# Shaping an antibody against a Marinomonas carrier domain

The surface this antibody Fv covers is mostly helical, with exposed hydrophobic side chains lying among polar groups and short loops. It belongs to a carrier domain-containing protein from an unclassified Marinomonas.

Target sequence: MSNYAASIPENKLALRSCLLSLLQGVNDLDEQENLVYYGLGSLQIMNLSIYWRNAGLAVNFIDLVKTPTLAAWWQLIEEKH

Starting design: VH: EVQLVESGGGLVQPGGSLRLSCAASGFTISNSLMHWVRQAPGKGLEWVGLIEPGDGGAIYDPKFQDRATISADNSKNTAYLQMNSLRAEDTAVYYCARKVEYGRLYWGQGTLVTVSS VL: DIQMTQSPSSLSASVGDRVTITCRASRDILYRLNWYQQKPGKAPKVLIYYASYLEEGVPSRFSGSGSGTDYTLTISSLQPEDFATYYCLQDLSSRLTFGQGTKVEIK

Folding the sequences together gives this model.
Amino acid sequence: MSNYAASIPENKLALRSCLLSLLQGVNDLDEQENLVYYGLGSLQIMNLSIYWRNAGLAVNFIDLVKTPTLAAWWQLIEEKH
Amino acid sequence: EVQLVESGGGLVQPGGSLRLSCAASGFTISNSLMHWVRQAPGKGLEWVGLIEPGDGGAIYDPKFQDRATISADNSKNTAYLQMNSLRAEDTAVYYCARKVEYGRLYWGQGTLVTVSS
Amino acid sequence: DIQMTQSPSSLSASVGDRVTITCRASRDILYRLNWYQQKPGKAPKVLIYYASYLEEGVPSRFSGSGSGTDYTLTISSLQPEDFATYYCLQDLSSRLTFGQGTKVEIK
């Protein structure tokens, strides 16, 4: 498990980089597109929620799967951090 | 050894309620996604819902949204499915399953629920 | 919601036959397709995951292929222990959906 996955992204670019590192064959993300359709799996989402929660971010799995987009996730991080 | 054991099935009258248990061993459910799936006699597989036991969040098939509750007790390493307002068509074997890498499911052996007067 | 259509619903075959079962998804599922075998009175057991990866302990006569919306399970030479019901399952979304099942029976 990399230290990268264990910390809360400090900005939107860091979140984008984190998500790209979890996806195979994806060079860029449309921030409004459903991350699941880029191939982000439910276990990866669960693990992110656990890592971020352990780092002090009050975000649950359900929050992430409700609107699984880069834009929505960054809004949650801003709100809860 | 990883194991899932469902229990709590049996004969229930229409309109009744039942709580099923899924006792896990060999892994910690709070780090897993746990699914409930059912199968009516001679029929196919039907997804009921899932839980992330670490935060207690659950997702349901809309068919069950109004009368099913999925929960977990992490201290007992056990997931639960509560079903209310049971009908004959709810007669089925109920399975719990653990999701692992690449979306594989490892299943318990199931518990039979029979809804009959 | 991702619909899975599996065919055929049943088939009769002899030991040694090549068996092919197909599964079609209502949208591209990015190889997130699993195949399960179920024998009477038993829980489903995974055979193939991520469309084509063989689960450890599963005989090499089982193989999976496909992409996009169309996926296939093949048994190259049917054995007596392979008479069972087979299900496809998509795991792209958190919500799982299954094909209707294919019962493989002795001819």
């Amino acid at each position: 498990m990399s230290n990268y996955a264990a910390s809360i992204p400090e900005n939107k670019l860091a979140l984008r980089s984190c998500l790209l590192s979890l996806l195979q064959g994806v060079n860029d993300l449309d921030e409004q597109e459903n991350l699941v359709y880029y191939g982000l799996g439910s276990l990866q989402i669960m693990n992110l929620s656990i890592y971020w929660r352990n780092a002090g971010l009050a975000v649950n799995f359900i929050d992430l799967v409700k609107t699984p987009t880069l834009a929505a996730w960054w809004q949650l991080i801003e709100e809860k951090h | 050894e990883v194991q899932l054991v469902e229990s709590g099935g049996g004969l229930v009258q229409p309109g009744g309620s039942l709580r099923l248990s899924c006792a896990a061993s060999g892994f910690t459910i709070s780090n897993s996604l746990m699914h409930w799936v059912r199968q009516a006699p001679g029929k196919g597989l039907e997804w009921v819902g899932l839980i992330e036991p670490g935060d207690g969040g659950a997702i349901y098939d809309p068919k069950f949204q109004d009368r099913a509750t999925i929960s977990a007790d992490n201290s007992k390493n056990t997931a639960y499915l509560q079903m209310n307002s049971l009908r004959a068509e709810d007669t089925a074997v109920y399975y719990c399953a653990r999701k692992v890498e690449y979306g594989r499911l490892y299943w318990g052996q199931g518990t039979l629920v029979t809804v009959s007067s | 919601d991702i619909q899975m259509t599996q065919s055929p619903s049943s088939l009769s075959a002899s030991v040694g036959d090549r068996v092919t079962i197909t599964c079609r998804a209502s949208r591209d599922i990015l190889y997130r397709l699993n195949w399960y075998q179920q024998k009477p009175g038993k829980a489903p057991k995974v055979l193939i995951y991520y469309a084509s990866y063989l689960e450890e302990g599963v005989p090499s006569r089982f193989s999976g292929s496909g992409s996009g919306t169309d996926y296939t399970l093949t048994i190259s030479s049917l054995q007596p222990e392979d008479f069972a019901t087979y299900y496809c399952l998509q795991d792209l979304s958190s919500r799982l959906t299954f094909g209707q099942g294919t019962k493989v029976e002795i001819k």

All structures here are computer models, and the effects on binding are predicted from them, not measured. Residues are numbered sequentially along each chain, without an antibody numbering scheme.

At the start, heavy-chain L33 and E52 rest against target M46 and F61, heavy-chain D55 forms a salt bridge with target R53, and heavy-chain K99 hydrogen-bonds to target S42. The light chain meets target V36, Y37 and G39.

## The hydrophobic center and its margins

Heavy-chain N31I is predicted to be harmless, but brings no gain. Asparagine and isoleucine both only graze target M46 from this CDR-H1 position, so the added hydrophobic surface seems to go unused. The starting design is kept.

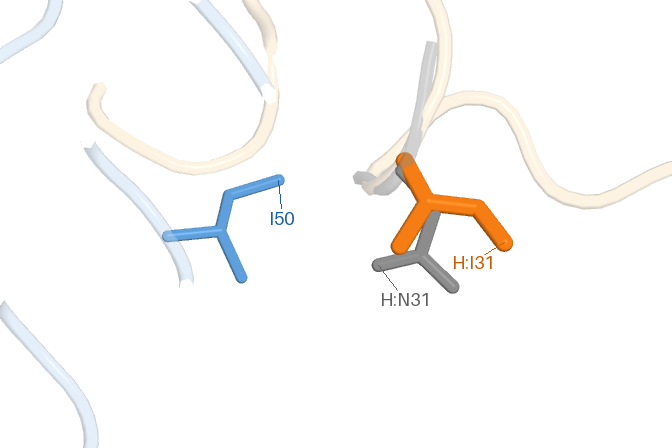
Heavy-chain N31I is shown near target I50, with the old side chain gray, the new one orange and target residues blue. Dashes in these pictures mark polar contacts in a single prediction; some don't hold up in repeat predictions, and the text doesn't count them.

Heavy-chain G57I is predicted to impair binding severely. The CDR-H2 glycine lies just within reach of target I62, and with isoleucine the antibody cannot be placed reliably on the target. A branched side chain may not fit here, or the loop may need glycine's backbone freedom.

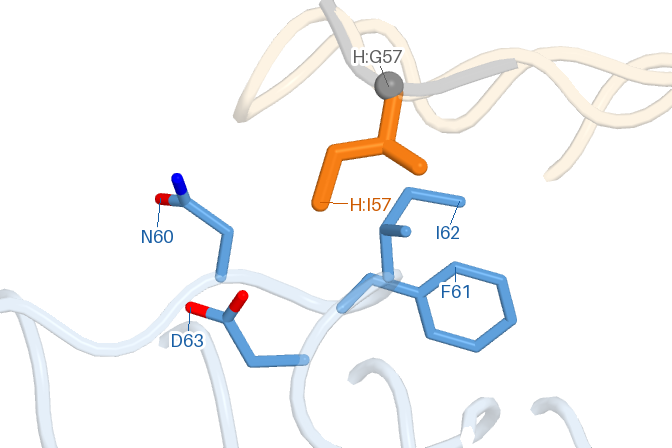
Heavy-chain G57I is overlaid on the earlier pose beside target N60, F61, I62 and D63.

Light-chain D91E leaves predicted binding about the same and is not adopted. Neither acid makes a lasting target contact from this CDR-L3 position, which probably explains why the extra methylene matters little.

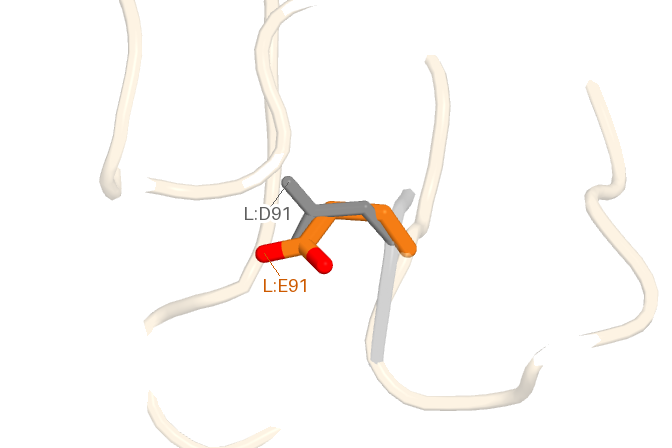
Light-chain D91E is shown with no target residue close enough to draw.

With heavy-chain L33W, the modelled interface deteriorates sharply. The CDR-H1 leucine nestles among target S42, L43, M46 and F61, whereas the tryptophan variant has no dependable binding orientation. A rigid indole is probably too large for this site.

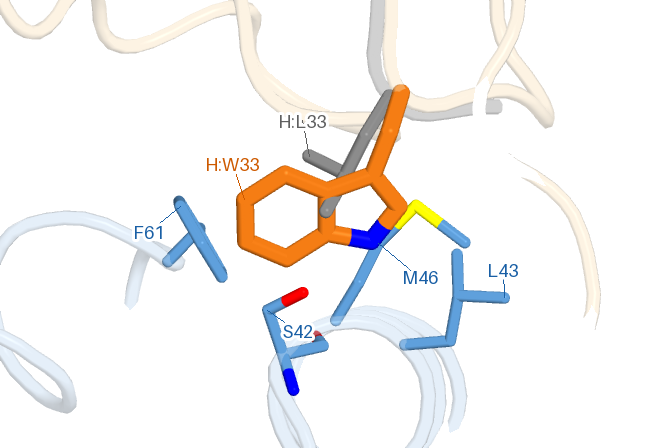
Heavy-chain L33W is overlaid on the earlier pose among target S42, L43, M46 and F61.

Light-chain R27M+L92V is strongly disfavored by the calculation. R27 in CDR-L1 originally lies against target Y37, and L92 in CDR-L3 covers target V36 and Y37. The variant gives no trustworthy complex. Poorer packing around the target tyrosine is plausible, but either substitution could be responsible.

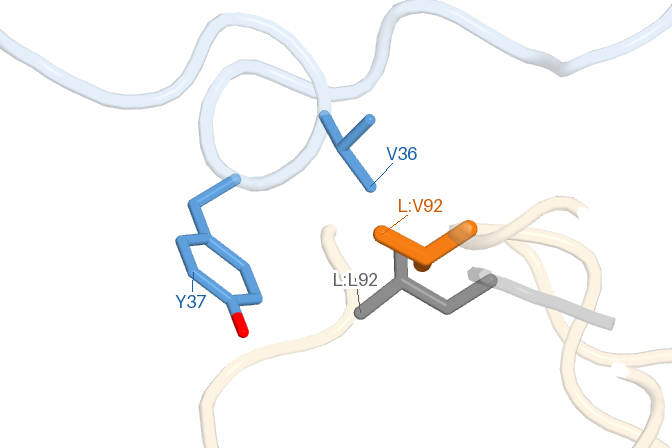
Light-chain L92V is shown beside target V36 and Y37.

Heavy-chain L33M+A58Y is predicted to bind much worse. It replaces the leucine that meets target S42, L43, M46 and F61, and enlarges a CDR-H2 alanine that only brushes target I62. The resulting model is too uncertain to show whether methionine's flexibility or tyrosine's bulk is at fault. The starting design remains the best design so far.

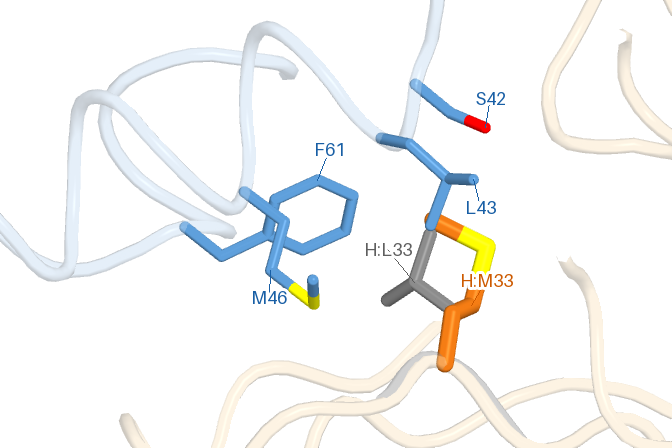
Heavy-chain L33M is overlaid on the earlier pose with target S42, L43, M46 and F61.

## CDR-H2 and the light-chain flank

Heavy-chain G54Y is predicted to improve binding and is carried forward. The glycine scarcely reaches target R53, while tyrosine lies against target I50 and hydrogen-bonds to target N54. The ring appears to extend CDR-H2 over a stretch of helix that glycine leaves uncovered.

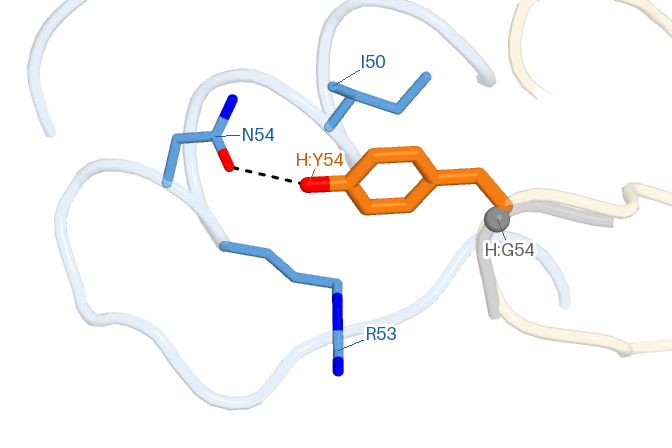
Heavy-chain G54Y is shown with target I50, R53 and N54.

Light-chain R27S+L92Y is predicted to be very harmful. Serine loses the arginine's contact with target Y37, and the new tyrosine keeps target V36 but also loses Y37. Elsewhere, heavy-chain K99 comes away from target L43, and light-chain L30 from target Y38. The pair therefore seems to disturb packing beyond its own site.

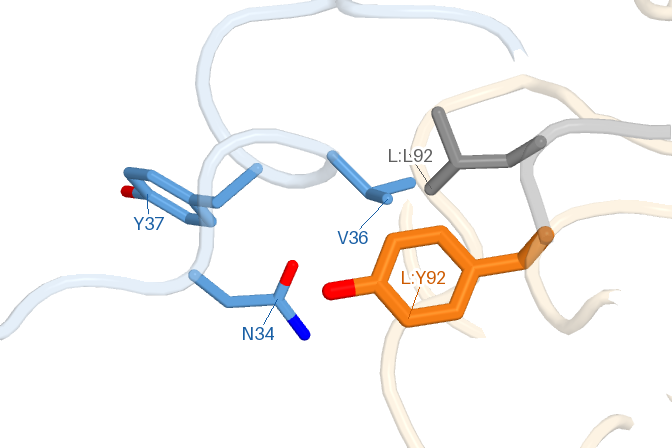
Light-chain L92Y is shown with target N34, V36 and Y37.

The calculation also strongly disfavors heavy-chain I59T + light-chain L92Y. The CDR-H2 isoleucine normally sits against target I62, and the leucine against target V36 and Y37. With both replaced by more polar residues, no reliable arrangement emerges, and their separate effects are unknown.

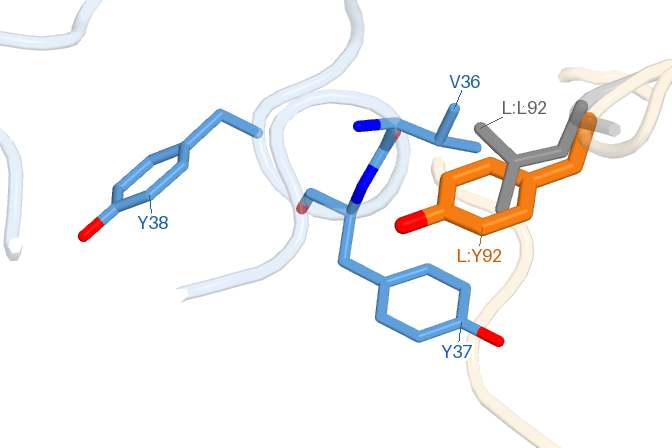
Light-chain L92Y is overlaid on the earlier pose near target V36, Y37 and Y38.

Heavy-chain G57Y is predicted to bind far worse. Glycine's slight contact with target I62 gives way to an ill-defined complex. Since isoleucine and tyrosine fare alike, this position probably needs glycine's small size or flexibility.

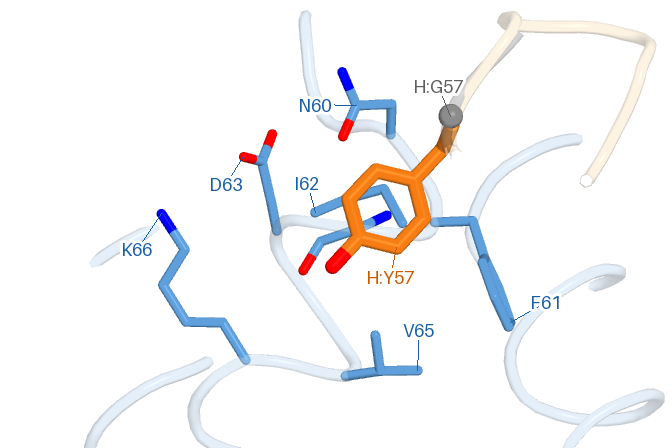
Heavy-chain G57Y is overlaid on the earlier pose near target N60, F61, I62, D63, V65 and K66.

Heavy-chain Y54F is predicted to be harmless, with no clear benefit. Phenylalanine keeps the contact with target I50 and leans on target R53, but cannot hydrogen-bond to target N54. This suggests that the ring matters more than the hydroxyl. Tyrosine stays in the best design so far.

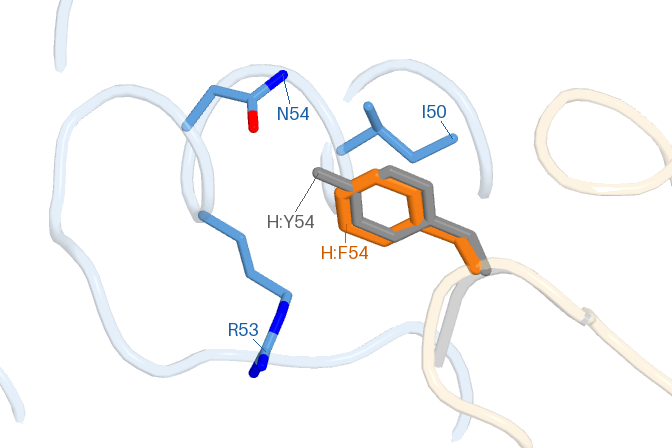
Heavy-chain Y54F is shown beside target I50, R53 and N54.

Heavy-chain I59F is predicted to impair binding. Isoleucine fits against target I62, whereas the larger phenylalanine only skims it. A flat ring apparently matches this spot less well than a branched aliphatic chain.

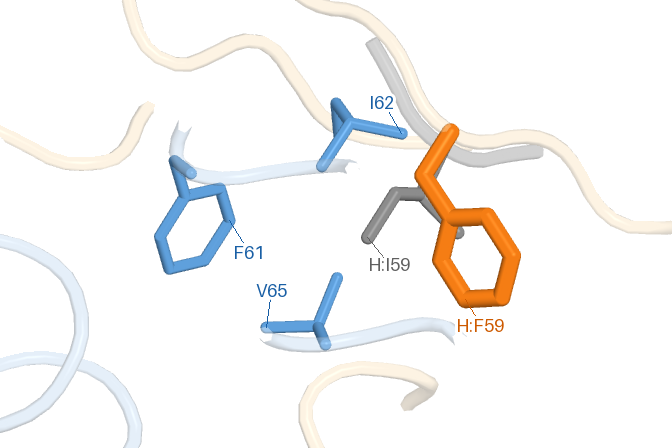
Heavy-chain I59F is shown with target F61, I62 and V65.

With heavy-chain Y54L + light-chain L92I, the modelled interface deteriorates greatly. The new leucine still meets target I50 but lacks the hydrogen bond to target N54, and isoleucine retains target V36 and Y37. Because phenylalanine also lacks that bond, the contacts alone do not explain so large a decline.

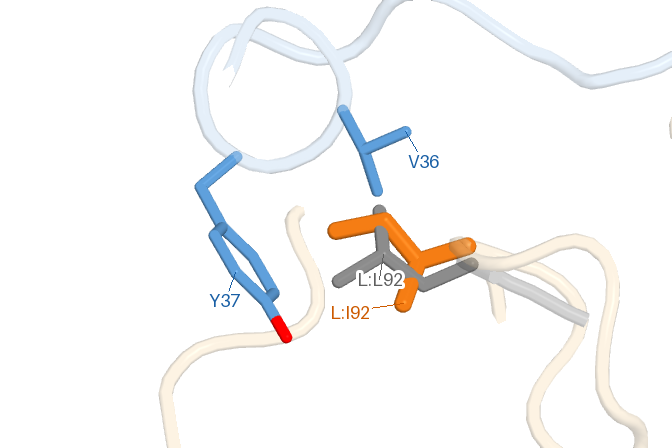
Light-chain L92I is shown against target V36 and Y37.

Heavy-chain D55E + light-chain L92E is predicted to bind much worse. In CDR-H2, glutamate keeps aspartate's contact with target N60 and its hydrogen bond to the target F61 backbone. It also makes a salt bridge to target R53, which the best design so far lacks. Light-chain R27 gains a hydrogen bond to target Y37, and light-chain S94 reaches target V65.

However, light-chain E92 only grazes target V36 and L40, giving up leucine's packing against V36 and Y37, and heavy-chain K99 loses target L43. Placing a charge at a hydrophobic patch may outweigh the gains, though neither substitution is tested alone.

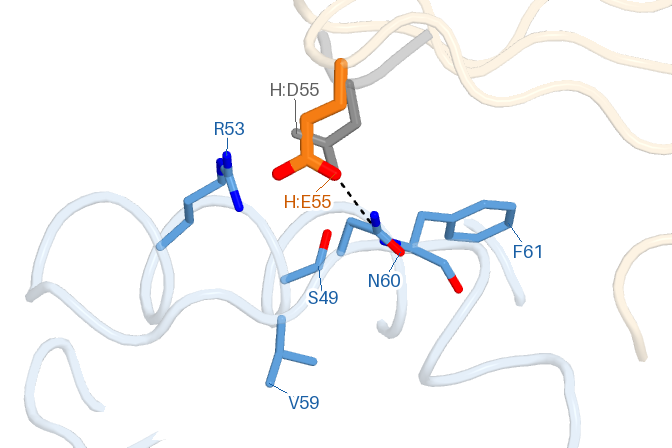
Heavy-chain D55E is shown with target S49, R53, V59, N60 and F61.

Heavy-chain Y54I is predicted to be very harmful. Tyrosine's contacts with target I50 and N54 disappear, and isoleucine makes no consistent replacement. Hydrophobicity alone seems insufficient here without the reach and flat face of a ring.

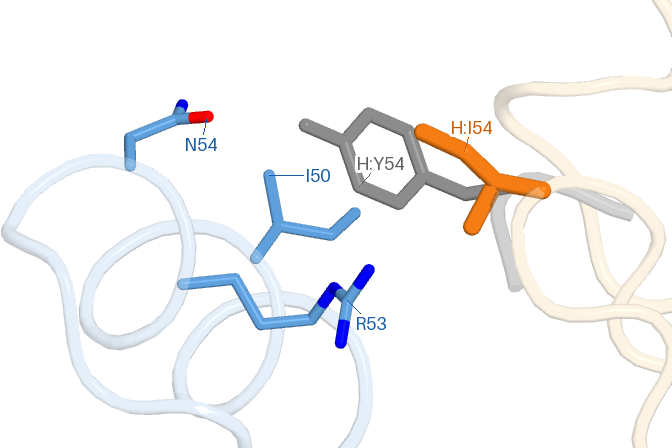
Heavy-chain Y54I is shown near target I50, R53 and N54.

## Around target M46 and the G39 loop

Heavy-chain E52L is predicted to bind better and joins G54Y in the best design so far. Like glutamate, this CDR-H2 leucine contacts target M46 and F61. It also reaches target I50, though that contact does not persist in later models. Heavy-chain N31 now meets target I50, and heavy-chain I59 meets target F61. Leucine probably avoids the cost of stripping water from a carboxylate beside nonpolar side chains.

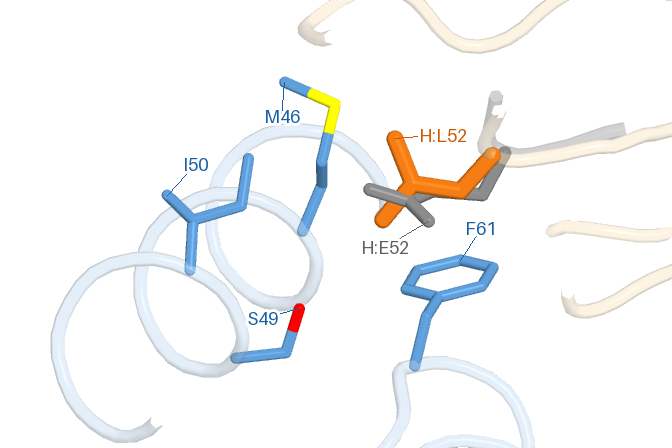
Heavy-chain E52L is shown among target M46, S49, I50 and F61.

Light-chain Y31K+R32K is favored by the calculation, and both CDR-L1 substitutions are kept. Position 31 has no stable target contact before or after. K32, like the arginine, rests on target G39 and hydrogen-bonds to its backbone. These unchanged contacts do not explain the gain, and neither lysine can be credited alone.

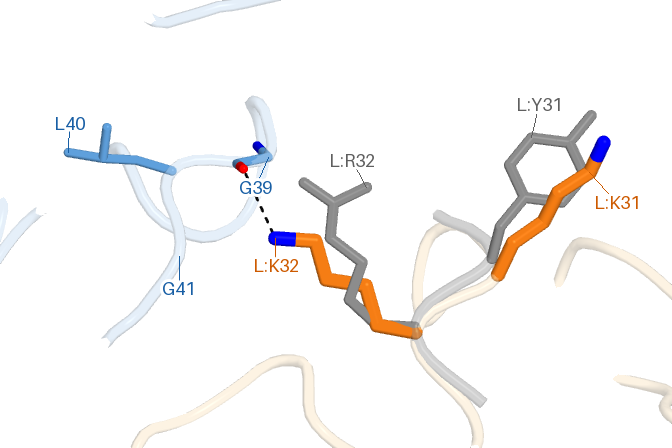
Light-chain Y31K+R32K is shown beside target G39, L40 and G41.

Heavy-chain L52D+K99E is predicted to impair binding and is not adopted. Aspartate still contacts target M46 and F61, but returns a charge to that hydrophobic surface. In CDR-H3, lysine's hydrogen bond to target S42 and packing against target L43 dwindle to glancing contacts with glutamate. Heavy-chain N31 also loses target I50. Either substitution could account for the decline.

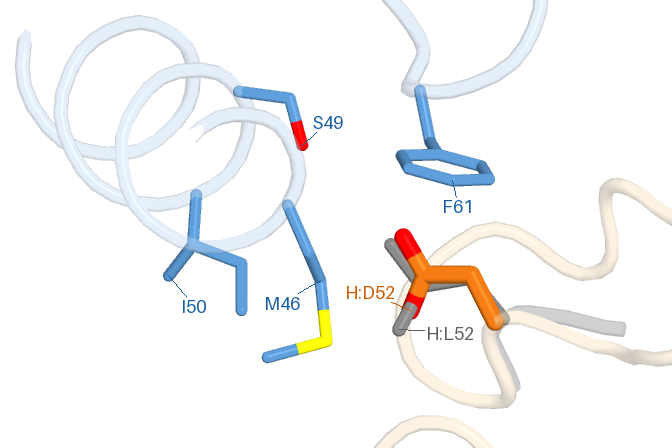
Heavy-chain L52D is shown with target M46, S49, I50 and F61.

## The whole interface

The best design overall carries heavy-chain E52L+G54Y and light-chain Y31K+R32K. It is predicted to bind far better than the starting design, and its interface is modelled with confidence.

Final design: VH: EVQLVESGGGLVQPGGSLRLSCAASGFTISNSLMHWVRQAPGKGLEWVGLILPYDGGAIYDPKFQDRATISADNSKNTAYLQMNSLRAEDTAVYYCARKVEYGRLYWGQGTLVTVSS VL: DIQMTQSPSSLSASVGDRVTITCRASRDILKKLNWYQQKPGKAPKVLIYYASYLEEGVPSRFSGSGSGTDYTLTISSLQPEDFATYYCLQDLSSRLTFGQGTKVEIK

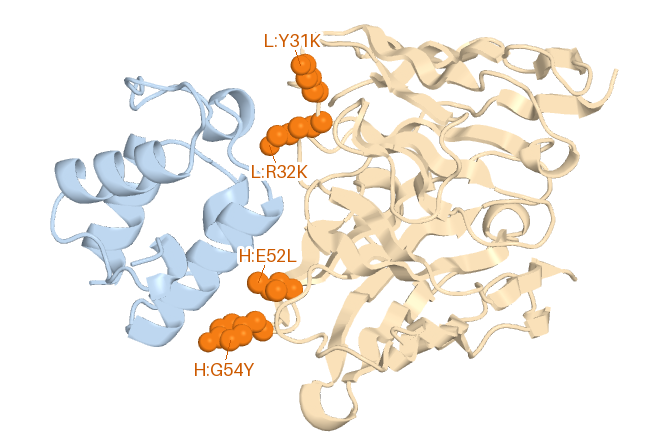
The final complex is shown with the target pale blue, the binder pale orange and the side chains that differ from the start as orange spheres.

The predictions favor an aliphatic center: heavy-chain L33 and L52 over target M46 and F61, and heavy-chain I59 against target F61, I62 and V65. Beside it, they favor tyrosine or phenylalanine at heavy-chain 54, covering target I50. The favored design also retains hydrogen bonds from heavy-chain D55 to the target F61 backbone, heavy-chain K99 to target S42, and light-chain K32 to the target G39 backbone.

On the flank, light-chain R27, L30 and L92 gather around target Y37. Keeping L92 looks prudent, since every variant replacing it is strongly disfavored, although each also carries a second substitution.

The predictions argue against bulky residues in place of heavy-chain G57, tryptophan at heavy-chain 33, phenylalanine at heavy-chain 59 and isoleucine at heavy-chain 54. They also suggest keeping acidic side chains off the hydrophobic surfaces that face heavy-chain 52 and light-chain 92.